# Mutating an antibody Fv against Gordonia GrpE

The target is the GrpE protein from Gordonia.

Target sequence: MNDVDAADRMQQLAERVEDLTRVVVRQGQALDQLVDADRARSAGPDLPLLVELFAIFVDADACARTDAAFAAIAGSLERLITGRGGEIINPSVGDAFEVSTMEAVDVRPVDGDATPRTVAELIRPGLLVGPRSVRPAMVTVFGD

Starting Fv, numbered sequentially along each chain: VH: EVQLQQSGAELVKPGASVKLSCTASGFSINRYSMHWVKQRPEQGLEWIGRIDPERGYTKYDPKFQGKATITADTSSNTAYLQLSSLTSEDTAVYYCARQQFLQYWGQGTTLTVSS VL: DIVLTQSQKFMSTSVGDRVSVTCKASQNIYDSVAWYQQKPGQSPKALIYSADWRFSGVPDRFTGSGSGTDFTLTISNVQSEDLAEYFCQQYLGGRSTFGGGTKLEIK

Predicted complex (target, then binder):
């Protein structure tokens, strides 16, 4: 890589970081207000914070397919959620349906090589905190 | 017909790395999670990890974190298991399988780590 | 860590009998259980998923049952070709562990 190509890549990165920073700052201000409220109420797991972080994650993830900046934000939010004891439940097509962490919003007939009681489509991810499914993943399933 | 064809037996030295392959036919690996399982005589079956379709997220059993790296190449319809810093404890048969209830299994690849 | 215990390492039976292989989970795993048969020198073969659903092509003499923490694979009318090792697996939450296995011998 020559010096001109490196300089061009650095400029592109700087511009992307600036775009991300604006989005993150706006979301961070809302998070700061929620964290302050939660701090006054609990010394245990930050469940209200994790729920709000999850809501922002879902919004960012919905945009991630068409915008690399939102993909990066979704990834950062997932790491933040994980670091605070949360887990994103993100079923793949063909995964076994699990009532503990998923809610079926529709049932479709088995087609092709699909197995009954498996995920046909992920509608939105879920949130698990410790052993509890705080927000079930919303899926459609193959029925029998 | 669904089949998982694994790469051939490997004989490697301690400290080296190896990359095992699992080629699918009859379905696209971009449609189902692909899993890797280790089997040693008298030790039973150990789940190593998985790679999810489309986004390619991975999950690993804690025992294999840092030891194993699972990847996939959709264009060749092949999943890979890379094992690093090999020791005699890595001598085993390694299987690939489809989905978390492991509906279809490859034939297994024997890895021998010997000085 | 979810531990699966198959307390019987070895079982002996006769052709035509009914045998039950047990699997106990260290915590509630709902119905996220699968069962496998492995004959000597072969890859495991999937028998049951979701605790009691038989995969296509598996003989109906293989029956899964249980929920929560206690699970059973029952083989009715045992055949000589059922000589194998049987494993349970939990797959709750997309991660997985296996039981230690139960070797079935046919007299």
């Amino acid at each position: 890589m020559n010096d001109v190509d490196a300089a061009d890549r650095m400029q592109q990165l700087a511009e992307r970081v600036e775009d991300l920073t604006r989005v993150v700052v706006r979301q961070g201000q809302a998070l700061d207000q929620l964290v302050d409220a939660d701090r006054a109420r609990s010394a245990g797991p930050d469940l209200p914070l994790l729920v709000e972080l999850f809501a922002i994650f879902v919004d960012a993830d919905a945009c991630a397919r068409t915008d690399a900046a939102f993909a990066a934000i979704a990834g950062s939010l997932e790491r933040l959620i994980t670091g605070r004891g949360g887990e994103i439940i993100n079923p793949s097509v063909g995964d076994a349906f699990e009532v503990s962490t998923m809610e079926a919003v529709d049932v479709r007939p088995v087609d092709g090589d699909a197995t009954p009681r498996t995920v046909a489509e992920l509608i939105r991810p879920g949130l698990l905190v410790g052993p509890r499914s705080v927000r079930p993943a919303m899926v459609t399933v193959f029925g029998d | 017909e669904v089949q998982l064809q694994q790469s051939g037996a490997e004989l490697v030295k301690p400290g080296a790395s190896v990359k095992l392959s699992c080629t699918a036919s009859g379905f696209s690996i971009n449609r189902y999670s692909m899993h890797w399982v280790k089997q040693r005589p008298e030790q039973g079956l150990e789940w190593i990890g998985r790679i999810d379709p489309e986004r390619g997220y991975t999950k690993y059993d804690p025992k294999f974190q840092g030891k194993a790296t699972i990847t996939a190449d959709t264009s060749s319809n092949t999943a890979y298991l890379q094992l690093s810093s090999l020791t005699s404890e890595d001598t085993a048969v390694y299987y690939c399988a489809r989905q978390q209830f492991l509906q279809y299994w490859g034939q297994g690849t024997t890895l021998t780590v010997s000085s | 860590d979810i531990v699966l215990t198959q307390s019987q390492k070895f079982m002996s039976t006769s052709v035509g009998d009914r045998v039950s292989v047990t699997c106990k989970a260290s915590q509630n795993i709902y119905d996220s259980v699968a069962w496998y048969q492995q004959k000597p020198g072969q890859s495991p073969k999937a028998l049951i998923y979701s605790a009691d659903w038989r995969f296509s092509g598996v003989p109906d003499r293989f029956t899964g049952s249980g929920s929560g923490t206690d699970f059973t694979l029952t083989i009715s009318n045992v055949q000589s070709e059922d000589l194998a090792e049987y494993f349970c697996q939990q797959y709750l939450g997309g991660r997985s562990t296996f039981g230690g296995g139960t070797k079935l011998e046919i007299k």

All structures are computed, and every binding outcome is a prediction drawn from a modeled interface rather than a measurement.

## 1. Light Trp53 to Tyr, light Gly94 to Asn

In the starting design, our first reference, light Trp53 rests against target Pro116 and Arg117, and light Gly94 grazes target Glu98. With both mutations, predicted binding improves, and the variant becomes the reference.

Light Tyr53 keeps the packing and adds a hydrogen bond to target Asp144, while light Asn94 hydrogen-bonds to target Glu87. Each offers a donor to a carboxylate, so either or both could explain the gain.

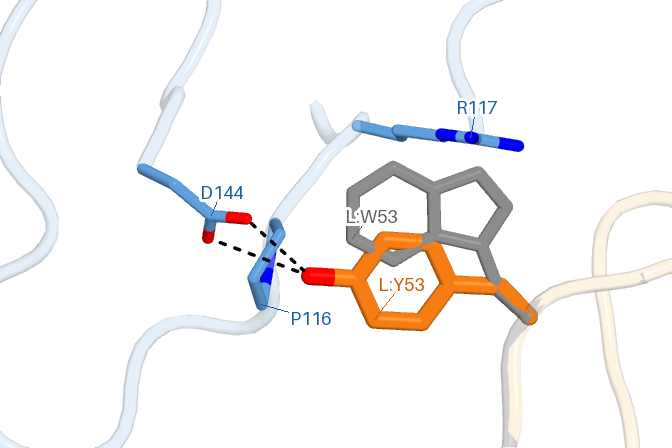
Light Trp53 to Tyr, with the old side chain in gray, the new one in orange, and target Pro116, Arg117 and Asp144 in blue. Throughout, dashed lines are the polar contacts of just the one model drawn; a bond that most other predictions lack is treated as absent in the text.

## 2. Heavy Arg55 to Tyr

Heavy Arg55, in CDR-H2, forms a salt bridge with target Asp61. The prediction for tyrosine here: a large regression from the reference.

The variant cannot be placed reliably on the target, so its contacts are unknown. Neutral tyrosine cannot replace the charge pairing, which is the likely cost. Heavy Arg55 stays.

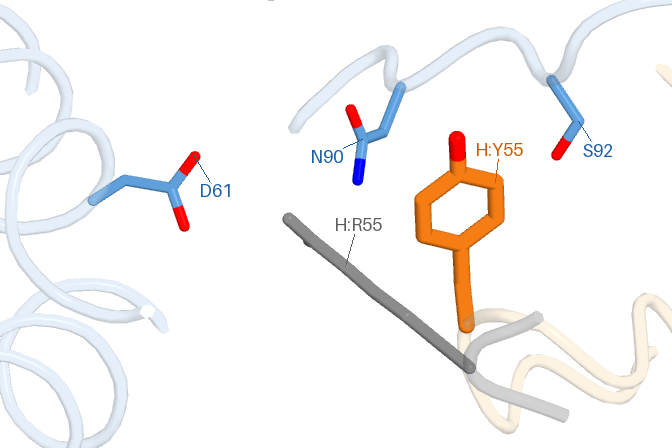
Heavy Arg55 to Tyr, overlaid on the reference pose with target Asp61, Asn90 and Ser92.

## 3. Heavy Arg31 to Tyr, light Ser32 to Asn, light Tyr49 to Asn

Heavy Arg31 makes a salt bridge with target Asp113, and light Ser32 brushes target Glu98. Light Tyr49, a framework residue, lies against target Thr115 and hydrogen-bonds to the backbone of target Pro116. The variant shows much poorer predicted binding and is dropped.

No dependable pose emerges. Losing the salt bridge or the light-chain tyrosine's reach could be responsible, but the mutations cannot be separated.

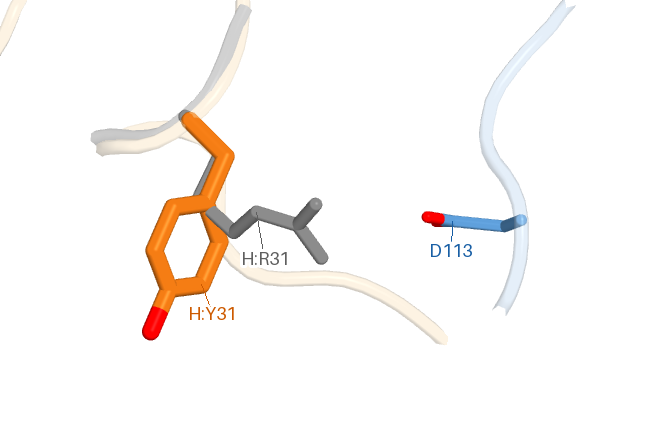
Heavy Arg31 to Tyr, overlaid on the reference pose with target Asp113.

## 4. Heavy Tyr57 to Trp, heavy Gln103 to Glu

Heavy Tyr57 has no consistent target contact, while heavy Gln103 hydrogen-bonds to target Thr115. Against the reference, the pair is predicted to lose heavily on binding, and neither is kept.

The model settles on no trustworthy pose. Glutamate removes the amide donor and adds negative charge near an acidic surface, which may hurt, although the bulkier tryptophan could also contribute.

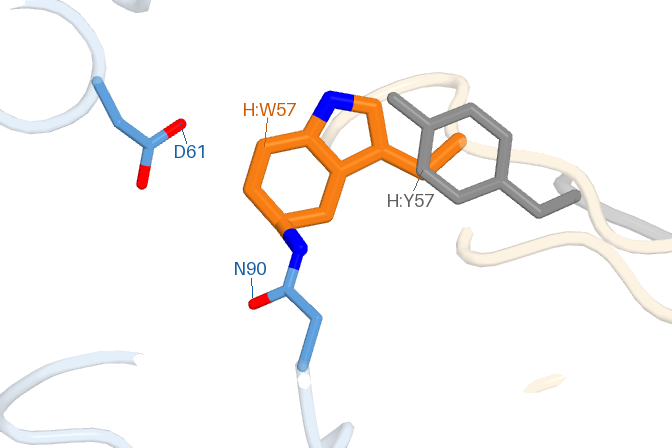
Heavy Tyr57 to Trp, with target Asp61 and Asn90.

## 5. Heavy Phe27 to Tyr, heavy Ser33 to His, heavy Phe101 to Ser

Heavy Phe27 and Ser33 only skim target Asp113 and Asp95, respectively. Heavy Phe101, in CDR-H3, packs against target Ala96, Thr115 and Thr118. When these mutations are modeled, the complex is stabilized, and all three enter the reference.

The pose shifts. Heavy His33 sits against target Asn90 and Ser92, hydrogen-bonding to the backbone of the former and, through its own backbone, to the latter. Heavy Tyr27 makes no lasting contact, and heavy Ser101 just reaches target Ala96.

Heavy Asp52 gains a hydrogen bond to target Asn90, and heavy Glu54 a salt bridge with target Arg65. Heavy Tyr32 moves from target Gly94 and Asp113 to Val93, and heavy Arg50 loses its salt bridge with target Asp95. The histidine and the smaller serine may together let the heavy chain settle more favorably, but neither is tested alone.

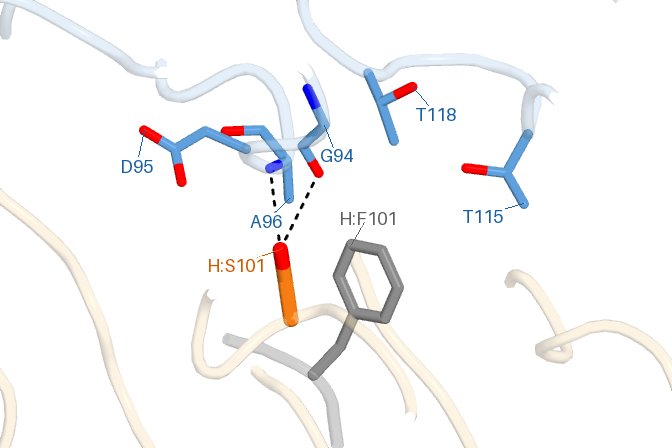
Heavy Phe101 to Ser, with target Gly94, Asp95, Ala96, Thr115 and Thr118.

## 6. Heavy Glu54 to Asn, heavy Tyr57 to His, heavy Leu102 to Val

Heavy Glu54 pairs with target Arg65, heavy Tyr57 now leans on target Phe57 and Glu78, and heavy Leu102 has no regular partner on the target. Predicted binding by the variant trails far behind that of the reference, which stands.

Heavy Asn54 scarcely reaches target Arg65, heavy His57 hydrogen-bonds to target Glu78, and heavy Val102 remains unengaged. Light Tyr49 and Tyr53 both lose their packing against target Pro116. The missing salt bridge and this loosening plausibly outweigh the new contacts.

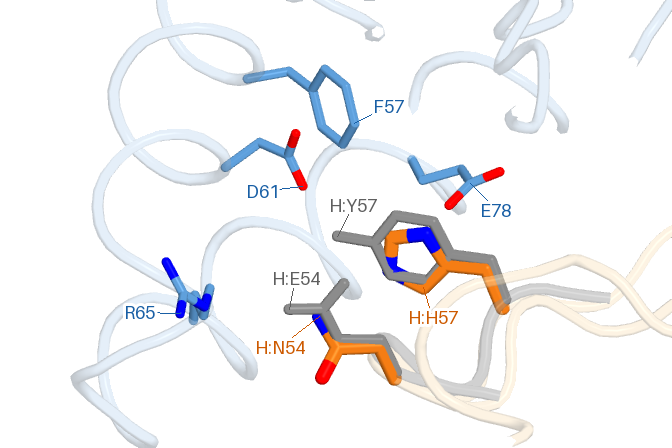
Heavy Tyr57 to His and heavy Glu54 to Asn, with target Phe57, Asp61, Arg65 and Glu78.

## 7. Heavy Gln99 to Asn

Heavy Gln99, in CDR-H3, makes only glancing contact with target Val93 and Asp95. For this single mutation, the computed result is that binding improves. It is carried into the reference.

Heavy Asn99 hydrogen-bonds to target Ser92, Asp95 and the Val93 backbone, and packs against target Gly94. One methylene shorter, the amide apparently sits at a better distance from this loop's polar groups. Elsewhere, heavy Tyr57 trades packing against target Glu78 for a hydrogen bond to target Asp61, and heavy His33 releases target Asn90.

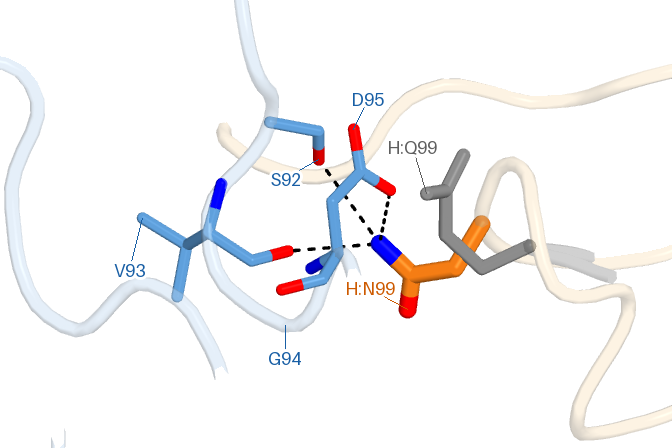
Heavy Gln99 to Asn, with target Ser92, Val93, Gly94 and Asp95.

## 8. Heavy Arg31 to Glu, heavy His33 to Ala, light Leu92 to Tyr

Heavy Arg31 now lies near the like charge of target Arg65. Heavy His33 holds target Ser92 through packing and a backbone hydrogen bond, and light Leu92 grazes target Glu98 and Ser100. The modeled result: a steep regression from the reference, so the variant is discarded.

Its pose is too uncertain to read. Reversing the charge might be expected to ease repulsion, but any benefit is hidden, perhaps by the loss of the histidine ring or the bulk of the new tyrosine.

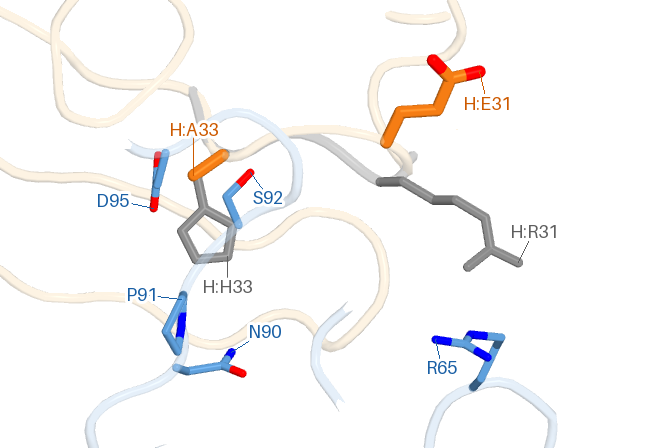
Heavy Arg31 to Glu and heavy His33 to Ala, overlaid on the reference pose with target Arg65, Asn90, Pro91, Ser92 and Asp95.

## 9. Light Tyr49 to Leu, light Asn94 to Asp

Light Tyr49 still engages target Thr115 and the Pro116 backbone. Light Asn94 hydrogen-bonds to target Glu87 and the Ile88 backbone. The variant shows far poorer computed binding and is set aside.

Without a reliable pose, the reasons are inferred from chemistry. Leucine lacks the tyrosine hydroxyl, and aspartate replaces a donor with a negative charge beside target Glu87.

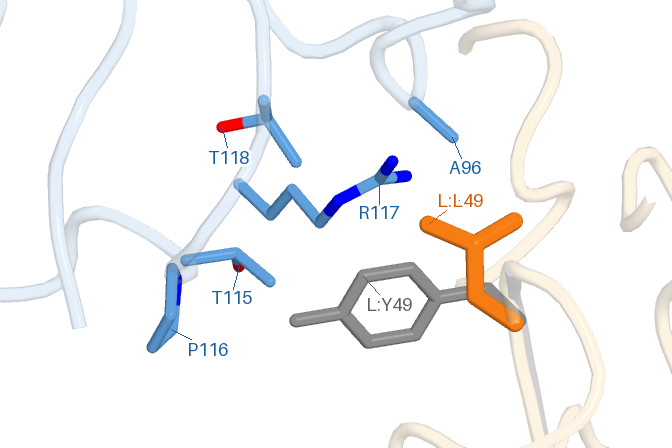
Light Tyr49 to Leu, overlaid on the reference pose with target Ala96 and Thr115 through Thr118.

## 10. Heavy Tyr57 to Lys, light Asp31 to Glu, light Gly93 to Arg

Heavy Tyr57 contacts target Phe57, Asp61 and Ala74. Light Asp31 forms a salt bridge with target Arg117, and the light Gly93 backbone hydrogen-bonds to target Glu98. Against the reference, the variant is predicted to roughly tie on binding, and it is not adopted.

Heavy Lys57 forms a salt bridge with target Glu78. Light Glu31 keeps the bridge to target Arg117 and adds contact with target Val99, while light Arg93 lies along target Leu128 and Pro131. Losses, including the bond from heavy Asp52 to target Asn90, seem to cancel these gains.

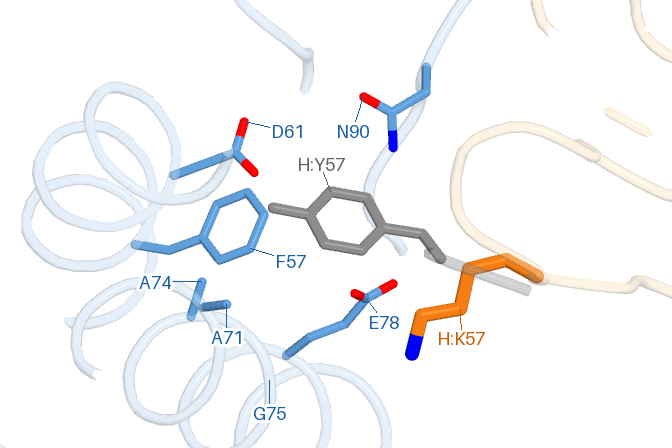
Heavy Tyr57 to Lys, with target residues including Phe57, Asp61, Ala74 and Glu78.

## 11. Heavy Glu54 to Gln, light Tyr49 to Met, light Leu92 to Asp

Heavy Glu54 bridges to target Arg65, light Tyr49 meets target Thr115 and Pro116, and light Leu92 skims target Glu98 and Ser100. When the variant is modeled, the complex is strongly destabilized, so the reference stays.

Heavy Gln54 still touches target Arg65 but cannot pair charges with it. Light Met49 packs against target Ala96, Arg117 and Thr118 without the tyrosine's hydrogen bond. Light Asp92 hydrogen-bonds to target Ser100 but brings its charge close to target Glu98. Each mutation thus carries a plausible cost.

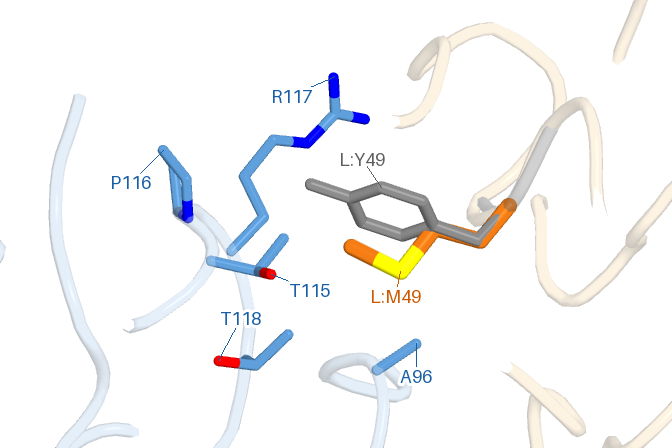
Light Tyr49 to Met, with target Ala96 and Thr115 through Thr118.

## 12. Heavy Asn99 to Ile, light Tyr30 to His, light Gly93 to Asn

Heavy Asn99 hydrogen-bonds within the target's Ser92 to Asp95 stretch, light Tyr30 covers target Val99 and Ser100, and the light Gly93 backbone bonds to target Glu98. Predicted binding falls well short of the reference's, and nothing is kept.

Heavy Ile99 finds no stable contact, and light His30 only brushes target Ser100. Light Asn93 retains the backbone bond and reaches target Leu128. Isoleucine's inability to form side-chain hydrogen bonds is a likely cause, consistent with variant 7, though lost tyrosine packing may add to it.

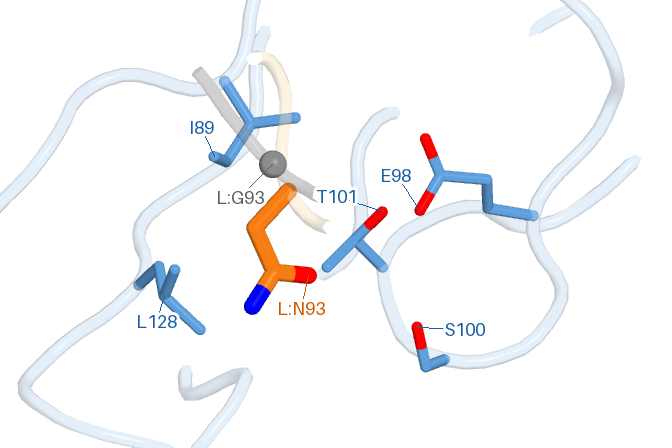
Light Gly93 to Asn, with target Ile89, Glu98, Ser100, Thr101 and Leu128.

## 13. Heavy His33 to Asn, light Tyr49 to Asn, light Asn94 to Glu

Heavy His33 contacts target Ser92, light Tyr49 contacts target Thr115 and Pro116, and light Asn94 bonds to target Glu87 and Ile88. For this combination, the prediction is that binding worsens sharply. The reference is unchanged.

No credible pose is obtained. Two packing rings are removed and, as in variant 9, an acid replaces the amide facing target Glu87. Any of these could account for the decline.

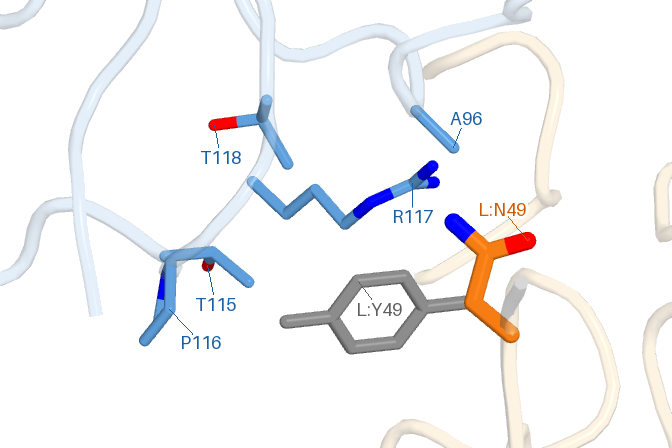
Light Tyr49 to Asn, overlaid on the reference pose with target Ala96 and Thr115 through Thr118.

## 14. Heavy Tyr57 to Trp

Heavy Tyr57 rests on the target's helical residues Phe57, Asp61 and Ala74, and hydrogen-bonds to that aspartate. The prediction for tryptophan: essentially no change from the reference, which keeps tyrosine.

Heavy Trp57 packs against target Phe57 and Glu78, and its broader ring may offset the lost hydrogen bond. This tolerance points toward heavy Gln103 to Glu as the liability in variant 4, although the pose has shifted since then.

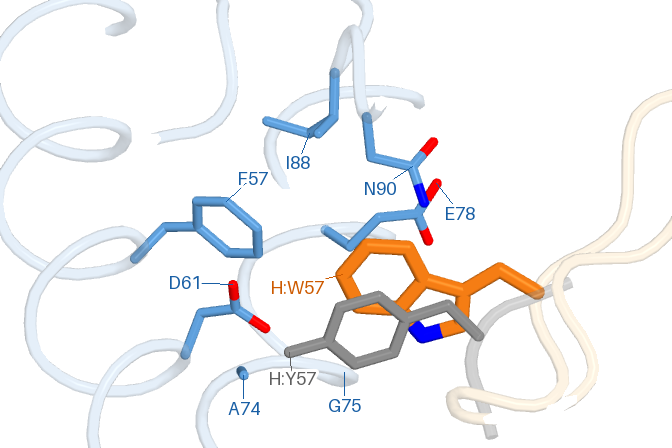
Heavy Tyr57 to Trp, with target residues including Phe57, Asp61, Ala74 and Glu78.

## 15. Light Ser32 to Trp

Light Ser32, in CDR-L1, now hydrogen-bonds to target Glu98. The tryptophan variant shows much poorer predicted binding and is not retained.

Light Trp32 presses against target Glu98 and Thr101 and hydrogen-bonds to target Ser100. Target Glu98 gains a bond from light Ser50, but loses light Tyr91 and Gly93 as partners and ends up near the like charge of light Asp31. The large ring probably disrupts the arrangement around this glutamate.

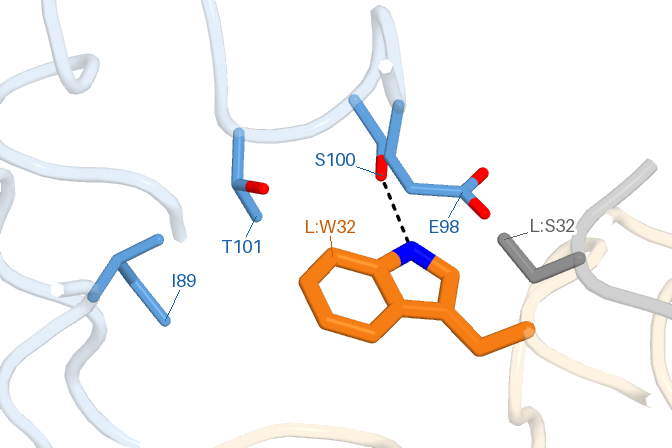
Light Ser32 to Trp, with target Ile89, Glu98, Ser100 and Thr101.

## The resulting design

The best design is variant 7, whose modeled interface is confident and whose predicted binding is far better than the starting design's. It carries light Trp53 to Tyr and Gly94 to Asn, with heavy Phe27 to Tyr, Ser33 to His, Gln99 to Asn and Phe101 to Ser.

Final Fv: VH: EVQLQQSGAELVKPGASVKLSCTASGYSINRYHMHWVKQRPEQGLEWIGRIDPERGYTKYDPKFQGKATITADTSSNTAYLQLSSLTSEDTAVYYCARNQSLQYWGQGTTLTVSS VL: DIVLTQSQKFMSTSVGDRVSVTCKASQNIYDSVAWYQQKPGQSPKALIYSADYRFSGVPDRFTGSGSGTDFTLTISNVQSEDLAEYFCQQYLGNRSTFGGGTKLEIK

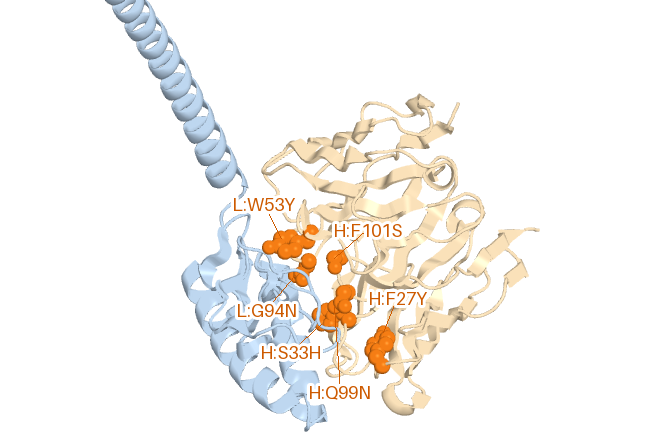
The final complex, with the target in pale blue, the binder in pale orange, and side chains that differ from the start as orange spheres.

## What this target wants from a binder

At the target's Ser92 to Asp95 loop, the predictions favor closely fitted polar groups. A short amide at heavy 99 is the only gain traced to a single mutation. Heavy His33 engages the same loop, though its benefit is seen only together with heavy Tyr27 and Ser101.

Along the target's helices, they favor complementary charges: heavy Arg55 for target Asp61 and, on evidence from combined mutations, heavy Glu54 for target Arg65. Heavy 57 is more permissive, accepting tryptophan alone or lysine in combination.

On the light chain, they favor hydrogen-bond donors facing target acids: Ser32 for Glu98, Tyr53 near Asp144 (a bond absent from the final model), and Asn94 for Glu87. They also favor keeping light Tyr49 against target Thr115 and Pro116. Every variant replacing it fares much worse, although each carries other mutations too.

The predictions argue against a bulky ring at light 32 and against trading heavy Arg55 for tyrosine. Less directly, they disfavor a hydrophobic residue at heavy 99 and new acids at light 92, light 94 or heavy 103, which face an already acidic surface.